Substitutions in a nanobody against a Planifilum PrcB-like protein

The target was the protease stability complex PrcB-like protein from Planifilum.

Target sequence: MEDKRREPAPFQLITRDEEKKLPSPVVRWIASAKAKRGTHLFTYDDRQYLLITAGVRPNPGYRLTLSQIRSGKQGWEIVVKESGPQPGKVYPQVLFVPYLLGEVRKTVKVIEEGTGKPFGADRDPDAPLQ

Starting nanobody, the first parent: QVQLVESGGGLVQAGGTLKLSCAASGSISSFDLMAWYRQAPGKQRELVASIDIDGGTDYADSVKGRFTISKDNAENTLYLRMNSLKPEDTAVYYCKAEQYGEYNDILYWGQGTQVTVSS

Here is the predicted structure of the unmutated complex.
């Protein structure tokens, strides 16, 4: 598969090591936004960053995973899945913030796997109050 | 699981000095960030100062030049030295620690220590 073409990927995950090297305004934005469940966009120095966060969860049994990046009729979609704690498994009582960070180079929508709805479109009525 | 316990708060007159401590129940050498936050009555909790794993520090503008954050990895303790205290510094002060995973953060909070600055 050699025609990777010159077009950039519509969404490129940023690793934790890369995140540490981002400009200070971007790092501060991530810190301010990651606890607020949903999707967040921030533009700095002509680059656009996308933060997809589950928000603050009560244990490490929650995961947020990137399932697929796909092209549809209305543009690119980033499909994500949030998984909860396994029944019967015991987890440490620590605050946990699952999130994905990336650079977007095209217009994208973030879609919840299974439901097809925009991720974070509905307020989670069971979300812990801080 | 790490617990954080703050101490050193109390009542002090304006212009005074206090030193807060945050003792961790485990090693702090692996925390990616430690910080002091404060919350005054009727206000949102705000960042006061932070120190990263490499010893880099950051301060809120309102405390710059008066407060100093430091840590002692051998004693597993975070400190906040507060000089030239003002009534506006009156708040509950909280210790926070963060550990970074690839796609998640783990957050630890202390229960807080009261600082009251009388005029």
């Amino acid at each position: 598969m050699e025609d990777k073409r010159r077009e950039p990927a519509p969404f490129q995950l940023i690793t934790r090591d890369e995140e540490k090297k981002l400009p200070s305004p971007v790092v501060r934005w991530i810190a301010s936004a990651k606890a607020k469940r949903g999707t967040h966009l921030f533009t700095y120095d002509d680059r656009q960053y996308l933060l997809i966060t589950a928000g603050v969860r009560p244990n490490p049994g929650y995961r947020l995973t990137l399932s697929q990046i796909r092209s549809g009729k209305q543009g690119w979609e980033i499909v994500v899945k949030e998984s909860g704690p396994q029944p019967g498994k015991v987890y440490p009582q620590v605050l946990f913030v699952p999130y994905l960070l990336g650079e977007v180079r095209k217009t994208v929508k973030v879609i919840e796997e299974g439901t097809g709805k925009p991720f974070g479109a509905d307020r989670d009525p069971d979300a812990p109050l801080q | 699981q790490v617990q954080l316990v703050e101490s050193g708060g109390g009542l002090v007159q304006a212009g005074g000095t206090l030193k807060l401590s945050c003792a961790a129940s485990g090693s702090i050498s692996s925390f990616d960030l430690m910080a002091w936050y404060r919350q005054a009555p009727g206000k949102q909790r705000e960042l006061v100062a932070s120190i990263d794993i490499d010893g880099g520090t950051d301060y809120a503008d309102s405390v710059k030049g008066r407060f100093t954050i430091s840590k002692d990895n051998a004693e597993n303790t975070l400190y906040l030295r507060m000089n030239s205290l003002k009534p506006e510094d009156t708040a509950v002060y909280y210790c926070k620690a963060e550990q970074y995973g690839e796609y998640n953060d783990i957050l630890y909070w202390g229960q807080g220590t009261q600082v009251t600055v009388s005029s």

All structures and binding outcomes described here were predicted by computer, not measured.

D32E+Y108F, in CDR1 and CDR3 of the parent, was predicted to shift binding very unfavorably. Binder Asp32 had made no steady contact, and binder Tyr108 had only grazed target Val94. The variant could not be placed reliably on the target. Both substitutions were chemically mild, and the old contacts did not explain so large a loss. The parent was kept.

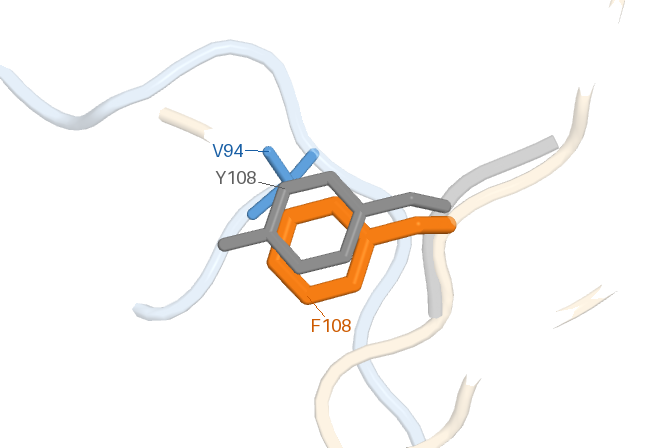
Y108F beside target Val94, with the old side chain in gray, the new one in orange and the target in blue. In every panel, a dashed line is a polar contact in that particular model; some don't hold up in repeat predictions, and the text doesn't count them.

I106T, in CDR3, was computed to be favorable for binding and gave the new parent. Isoleucine had rested against target Val94 and Phe96, whereas the smaller, more polar threonine touched only Val94. Both side chains are beta-branched and suit an extended backbone, which may explain why the swap was tolerated, but the contacts did not account for the gain.

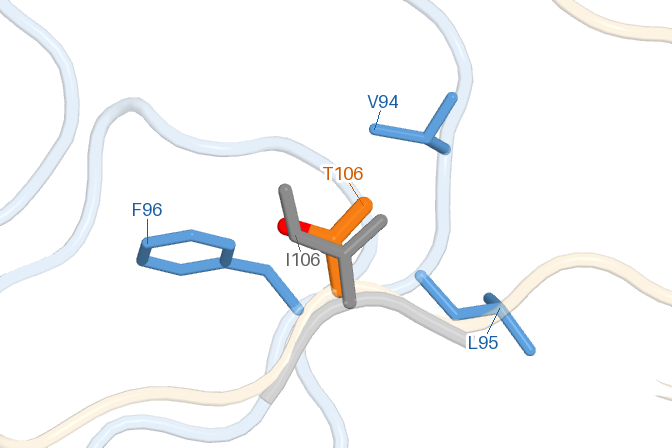
I106T with target Val94, Leu95 and Phe96.

The D32S+N104D+D105V+L107V variant, modelled with the target, seemed a far weaker binder and was dropped. No dependable complex emerged. In the parent's CDR3, Asn104 had lain against target Phe96, Asp105 had formed salt bridges with target Arg16 and Lys34, and Leu107 had met target Val97. Valine at 105 could not pair with those charges, but the loss could not be assigned to any single substitution.

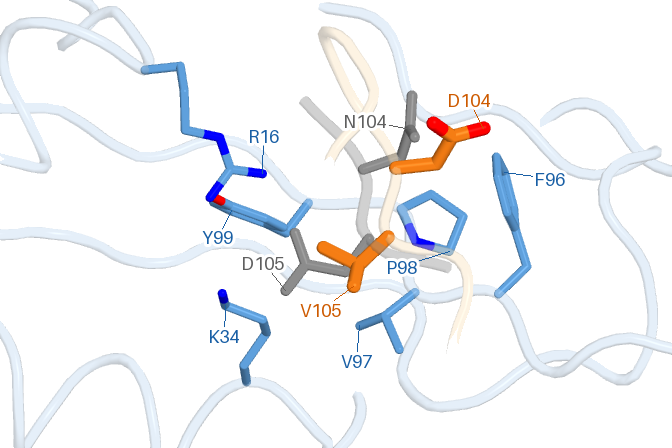
D105V and N104D laid onto the parent's pose, near target Arg16, Lys34 and Phe96 to Tyr99.

E98D+N104S, placed in the parent's CDR3, shifted predicted binding sharply for the worse and was not retained. Binder Glu98 had lacked a steady partner, while binder Asn104 had touched target Phe96 and made a backbone hydrogen bond to target Arg16. Both side chains became shorter, but with no trustworthy placement of the variant, the cause remained unclear.

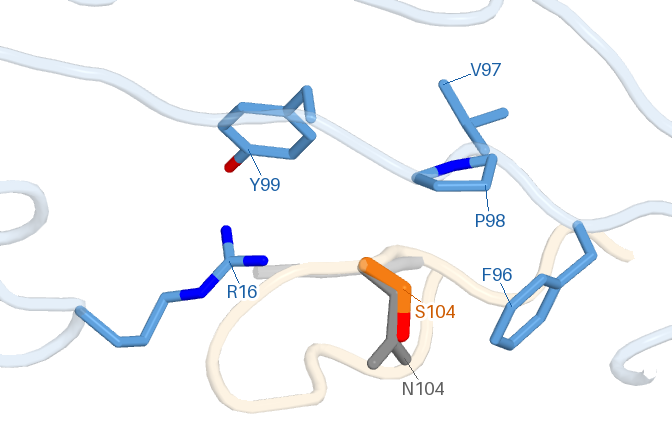
N104S among target Arg16 and Phe96 to Tyr99.

D52T+Y100G+N104S+D105S was favorable for predicted binding, and all four substitutions were carried forward. In CDR2, where Asp52 had made no lasting contact, Thr52 hydrogen-bonded to target Ser24 and nestled against Ser24 and Val27, a site suited to its mix of hydroxyl and methyl groups. In CDR3, Gly100 gave up the tyrosine's packing on target Arg16, and Ser104 stayed on target Phe96. Binder Ser105 traded the aspartate's salt bridges for a hydrogen bond to target Lys34, keeping its backbone bond to target Val97.

CDR3 also lost its hydrogen bonds to target Arg16, which now formed a salt bridge with binder Asp32, although that aspartate sat near the like charge of target Glu19. Binder Leu33 gained contact with target Arg28. The benefit may have come from spreading the interface into CDR1 and CDR2.

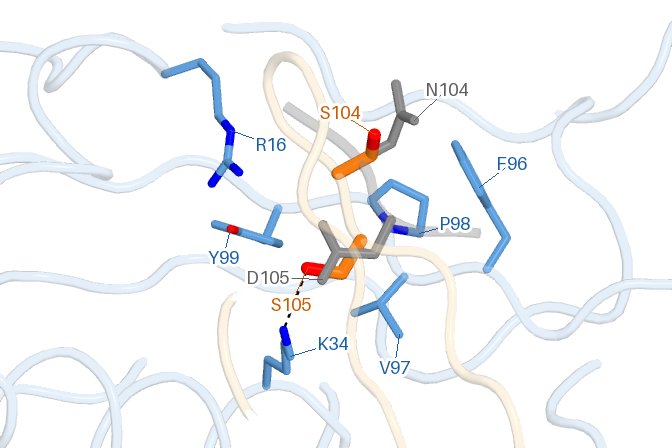
D105S and N104S with target Arg16, Lys34 and Phe96 to Tyr99.

The S104L+S105Y variant appeared to bind far more weakly when modelled, so the parent stood. The two CDR3 serines had contacted target Phe96 and Lys34, respectively, and their replacements left no credible bound arrangement. Bulky side chains may have crowded the stretch where the binder's backbone paired with the target's strand.

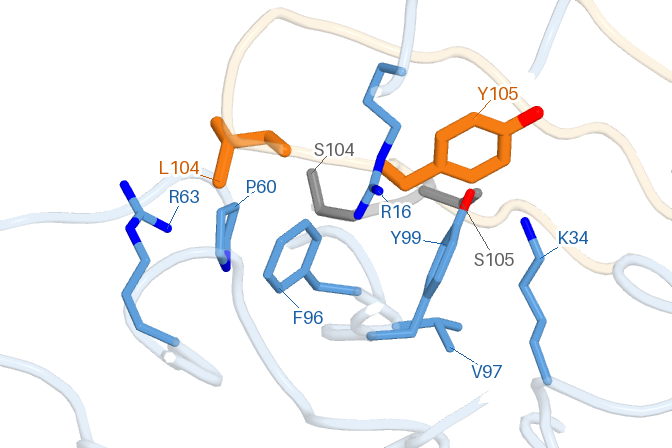
S105Y and S104L with surrounding target residues, including Arg16, Lys34, Phe96 and Tyr99.

S50K, introduced into the parent's CDR2, shifted computed binding unfavorably and was discarded. Serine had brushed target Arg28, and lysine merely brushed target Ser32. Binder Leu33 lost its contact with target Arg28 and binder Thr52 let go of target Ser24, although CDR3 gained some contacts. A long, positive side chain near an arginine plausibly unsettled this patch.

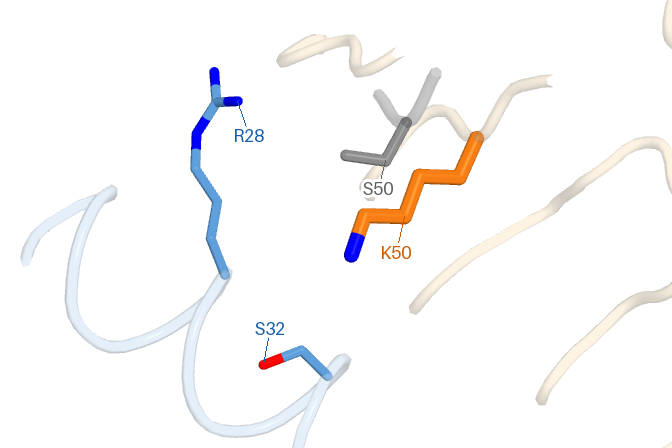
S50K near target Arg28 and Ser32.

L33Y+G56S was predicted to favor binding, and this variant became the parent. In CDR1, Tyr33 covered target Arg28 and Ala31 as leucine had, but with a flat ring of the kind that often suits arginine. In CDR2, Ser56 hydrogen-bonded to target Arg28, which glycine had hardly reached. Binder Asp32 was no longer close to target Glu19, while binder Thr52 lost its hydrogen bond to target Ser24. A better fit around Arg28 was a reasonable inference, though either substitution could have supplied it.

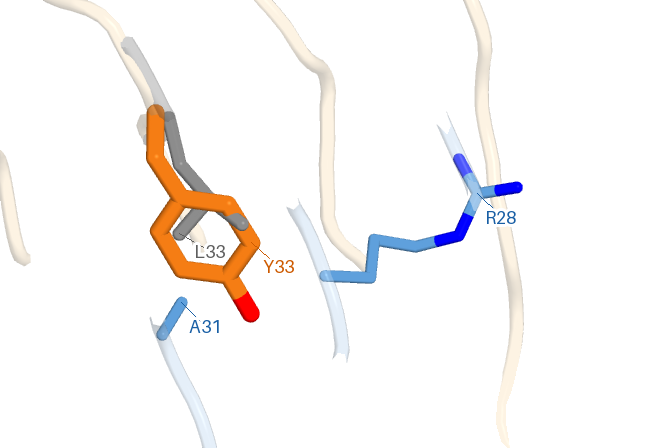
L33Y against target Arg28 and Ala31.

The D32S+L107F variant, modelled in the complex, seemed a weaker binder and was set aside. Binder Ser32 lost the salt bridge to target Arg16. In CDR3, Phe107 kept the backbone bond to target Leu95 and extended its packing from target Val97 to Lys34, Ala35, Val56 and Leu95, while binder Tyr33 slipped off target Arg28. The broader packing apparently failed to offset the losses, or the larger ring itself disturbed the fit.

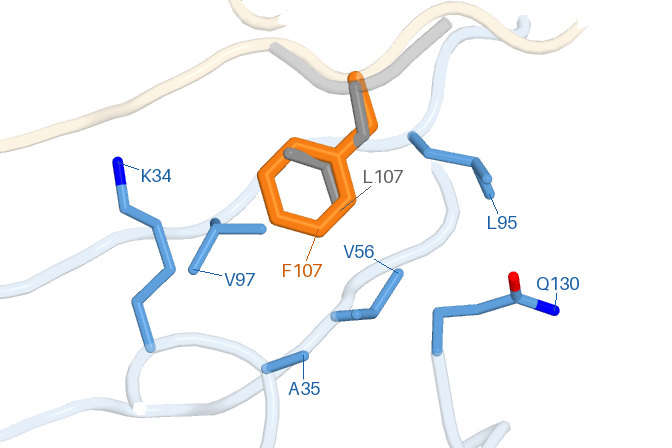
L107F among target Lys34, Ala35, Val56, Leu95, Val97 and Gln130.

S30W+T57Y moved the parent's predicted binding in an unfavorable direction and was not kept. In CDR1, Ser30 had skimmed target Arg16, and tryptophan found no steady partner. In CDR2, Tyr57 remained at the edge of target Arg28, like the threonine before it. The rings added no real packing, but the contacts gave no clear reason for the decline.

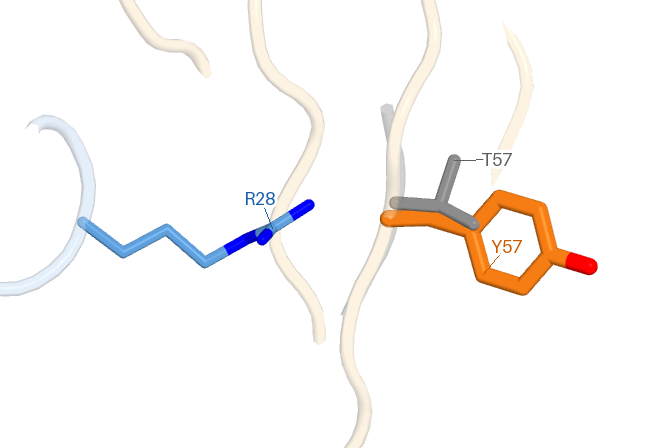
T57Y beside target Arg28.

I53R+T106I was favorable for computed binding and was adopted. In CDR2, Arg53 reached target Lys20, whereas isoleucine had made no steady contact, though it also brought a positive charge near target Arg16. The restored Ile106 in CDR3 lay on target Phe96 instead of Val94. Binder Thr52 regained its hydrogen bond to target Ser24, binder Leu107 added packing on target Leu95, and binder Asp32 again approached target Glu19. Because threonine had earlier beaten isoleucine at 106, either Arg53 drove this gain or the preference at 106 had changed with the interface.

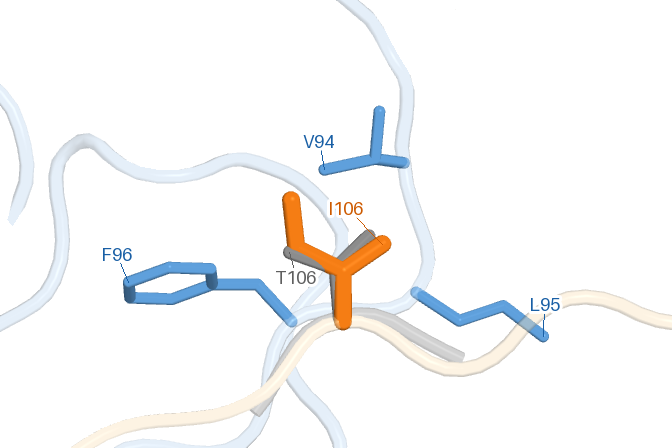
T106I with target Val94, Leu95 and Phe96.

The S56N+S104N variant seemed no different as a binder in the model, and the parent was retained. Binder Asn56 preserved the hydrogen bond to target Arg28 and touched target Ser24, while binder Asn104 lay on target Phe96 as serine had. Binder Asp58 gained a salt bridge to Arg28, and binder Asp54 lost a hydrogen bond to Ser24. Modest, neutral polar side chains appeared acceptable at both substituted positions.

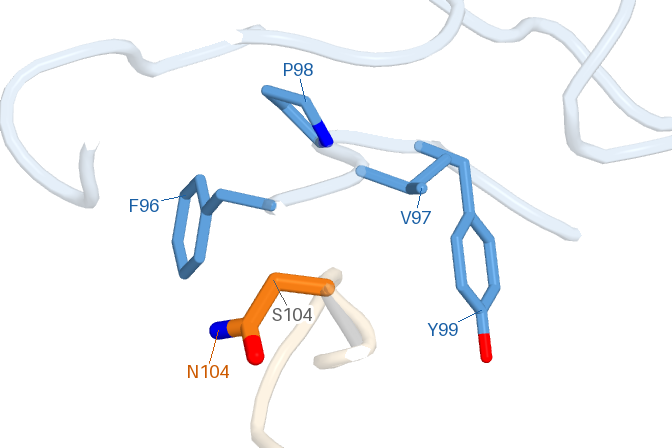
S104N alongside target Phe96, Val97, Pro98 and Tyr99.

E98D+Y103G, placed in the parent's CDR3, left predicted binding about where it was and was not carried forward. By now binder Glu98 rested on target Ala31 and formed a salt bridge with target Lys34, and aspartate preserved that bridge. Binder Gly103 lost the tyrosine's contact with target Leu100 but kept the backbone hydrogen bond to target Tyr99. This suggested that the charge at 98 and the backbone at 103 mattered more than side-chain size.

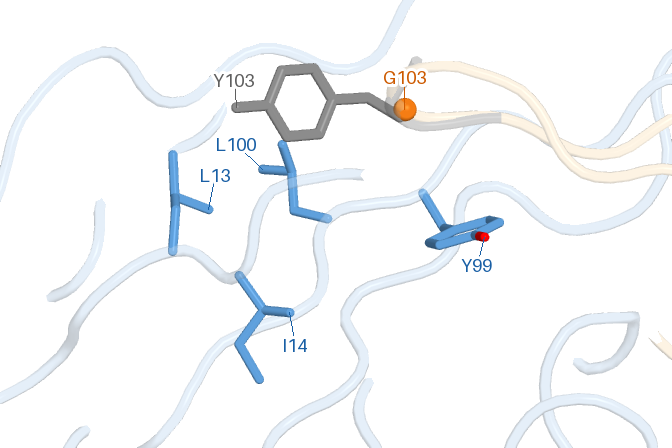
Y103G near target Leu13, Ile14, Tyr99 and Leu100.

S50D, in CDR2, was essentially neutral for predicted binding, so serine stayed. Aspartate turned a glancing contact with target Arg28 into packing and a salt bridge, but binder Thr52 lost its hydrogen bond to target Ser24, and the effects may have cancelled. A negative charge was tolerated where lysine had not been, consistent with the nearby arginine, yet a new salt bridge did not guarantee a gain.

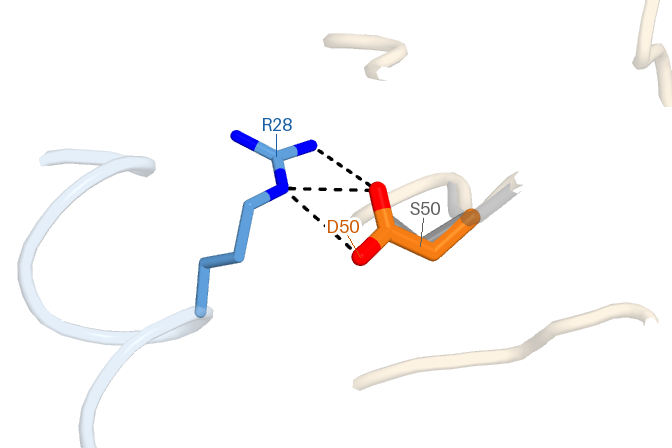
S50D beside target Arg28.

The Y33S+T57N+G100Y+S104D variant was modelled as a much weaker binder and was rejected. Binder Ser33 lost the ring's packing on target Arg28 and Ala31, and binder Asn57 lost a faint contact with Arg28. In CDR3, Tyr100 reached target Arg16 and Lys20, and Asp104 remained on target Phe96. Binder Asp58 gained a salt bridge to Arg28, but the bonds from binder Asp32 to target Arg16 and from binder Thr52 to target Ser24 disappeared. Disengagement of CDR1 was a plausible cause, though no substitution was tested alone.

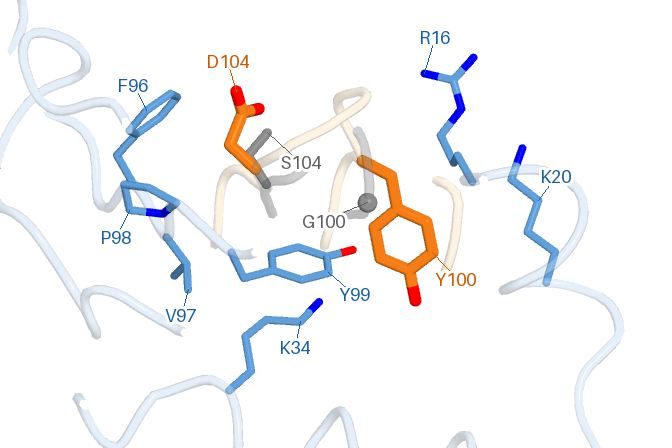
S104D and G100Y with target Arg16, Lys20, Lys34 and Phe96 to Tyr99.

D58E+E98D+S104N+S105G, put into the parent, shifted computed binding very unfavorably and went no further. In CDR2, Glu58 added a salt bridge to the existing packing on target Arg28. In CDR3, Asp98 kept its bridge to target Lys34 but left target Ala31, Asn104 stayed on target Phe96, and Gly105 lost the hydrogen bond to Lys34 while retaining the backbone bond to target Val97. Binder Arg53 and Leu107 lost packing on target Lys20 and Leu95, respectively. Since E98D and S104N had each appeared in neutral variants of this parent, suspicion fell on D58E or S105G, whose glycine may have loosened the paired backbone. The combination itself could also have been responsible.

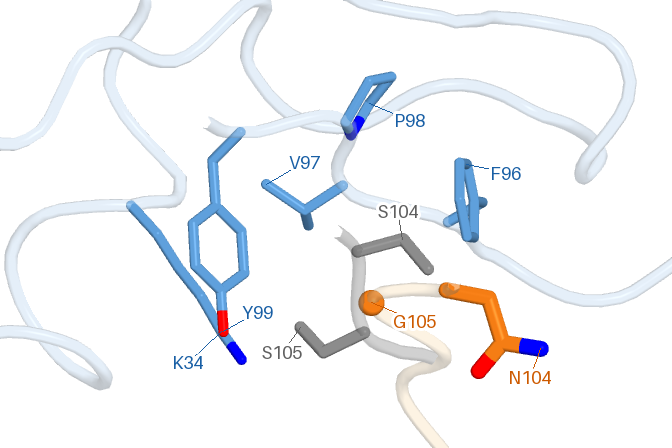
S105G and S104N with target Lys34 and Phe96 to Tyr99.

Y33V+E98L was predicted to be strongly unfavorable for binding, leaving the parent in place. Both new side chains still touched target Ala31, but Val33 in CDR1 no longer reached target Arg28, and Leu98 in CDR3 could not form the salt bridge with target Lys34. Binder Thr52 moved from target Ser24 toward Arg28, and binder Leu107 came off target Val97. Hydrophobic contact with Ala31 was apparently no replacement for engaging the charged residues on either side of it.

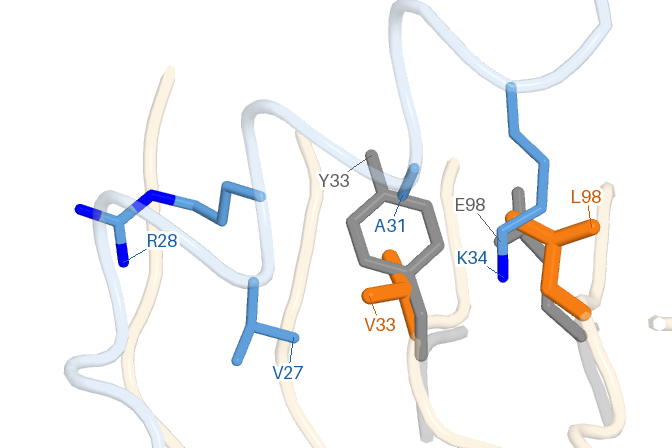
E98L and Y33V facing target Val27, Arg28, Ala31 and Lys34.

The Y33R+T52L+S56W+G100T variant, modelled with the target, seemed a far weaker binder and was not adopted. Binder Arg33 lost the tyrosine's packing and scarcely reached target Ala31. In CDR2, Leu52 and Trp56 both leaned on target Arg28, giving up the hydrogen bonds to target Ser24 and Arg28. Binder Thr100 gained packing on target Arg16 and Tyr99 and a hydrogen bond to target Lys34, but binder Arg53 and Asp58 lost their packing. Added bulk and positive charge probably suited the helix around Arg28 poorly.

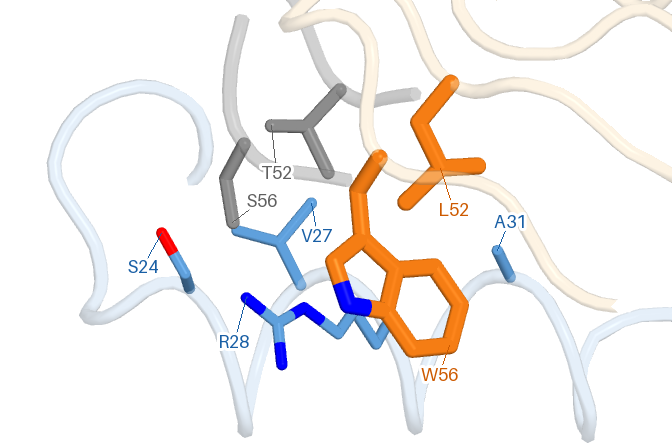
T52L and S56W facing target Ser24, Val27, Arg28 and Ala31.

The best design overall was the parent formed by I53R+T106I. It differed from the start by L33Y+D52T+I53R+G56S+Y100G+N104S+D105S, position 106 having returned to isoleucine. Its interface was modelled with confidence, and its predicted binding was far better than that of the starting nanobody.

Final sequence: QVQLVESGGGLVQAGGTLKLSCAASGSISSFDYMAWYRQAPGKQRELVASITRDGSTDYADSVKGRFTISKDNAENTLYLRMNSLKPEDTAVYYCKAEQGGEYSSILYWGQGTQVTVSS

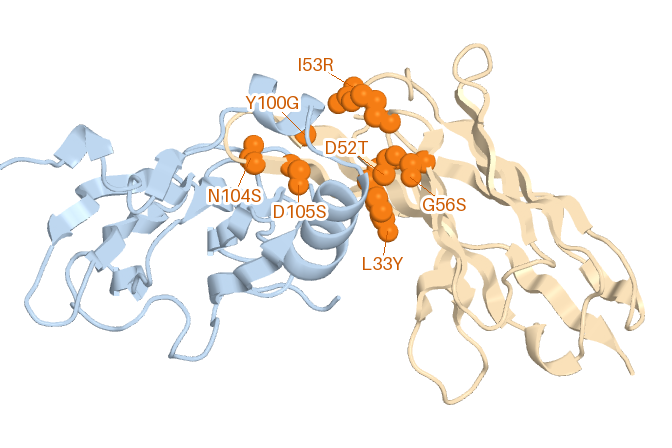
The whole final complex, with the target in pale blue, the binder in pale orange and side chains that differ from the start as orange spheres.

Taken together, the predictions favored a binder that held both the target's strand and its neighboring helical surface. Along the strand, binder positions 103, 105 and 107 made backbone hydrogen bonds with target Tyr99, Val97 and Leu95, while binder Ile106 and Leu107 supplied aliphatic packing on target Leu95 to Val97. The favored design had small polar side chains at 104 and 105, with Ser105 reaching target Lys34. The ring at 103 seemed dispensable.

On the helical surface, the predictions favored acidic binder residues at 32 and 98, opposite target Arg16 and Lys34, and tyrosine at 33 across target Arg28 and Ala31. In CDR2 they favored compact hydrogen-bonding side chains at 52 and 56, facing target Ser24 and Arg28, with binder Arg53 against target Lys20. Most of these preferences were inferred from substitutions made together.

The predictions argued against lysine at binder position 50 and against variants that put bulk at 52, 56, 104 or 105, placed glycine at 105, replaced Tyr33, or removed the charge at 32 or 98. Aromatic rings at the peripheral positions 30 and 57 were also disfavored as a pair. Extra contacts alone were a poor guide to predicted binding, because a gain at one site often came with a loss at another.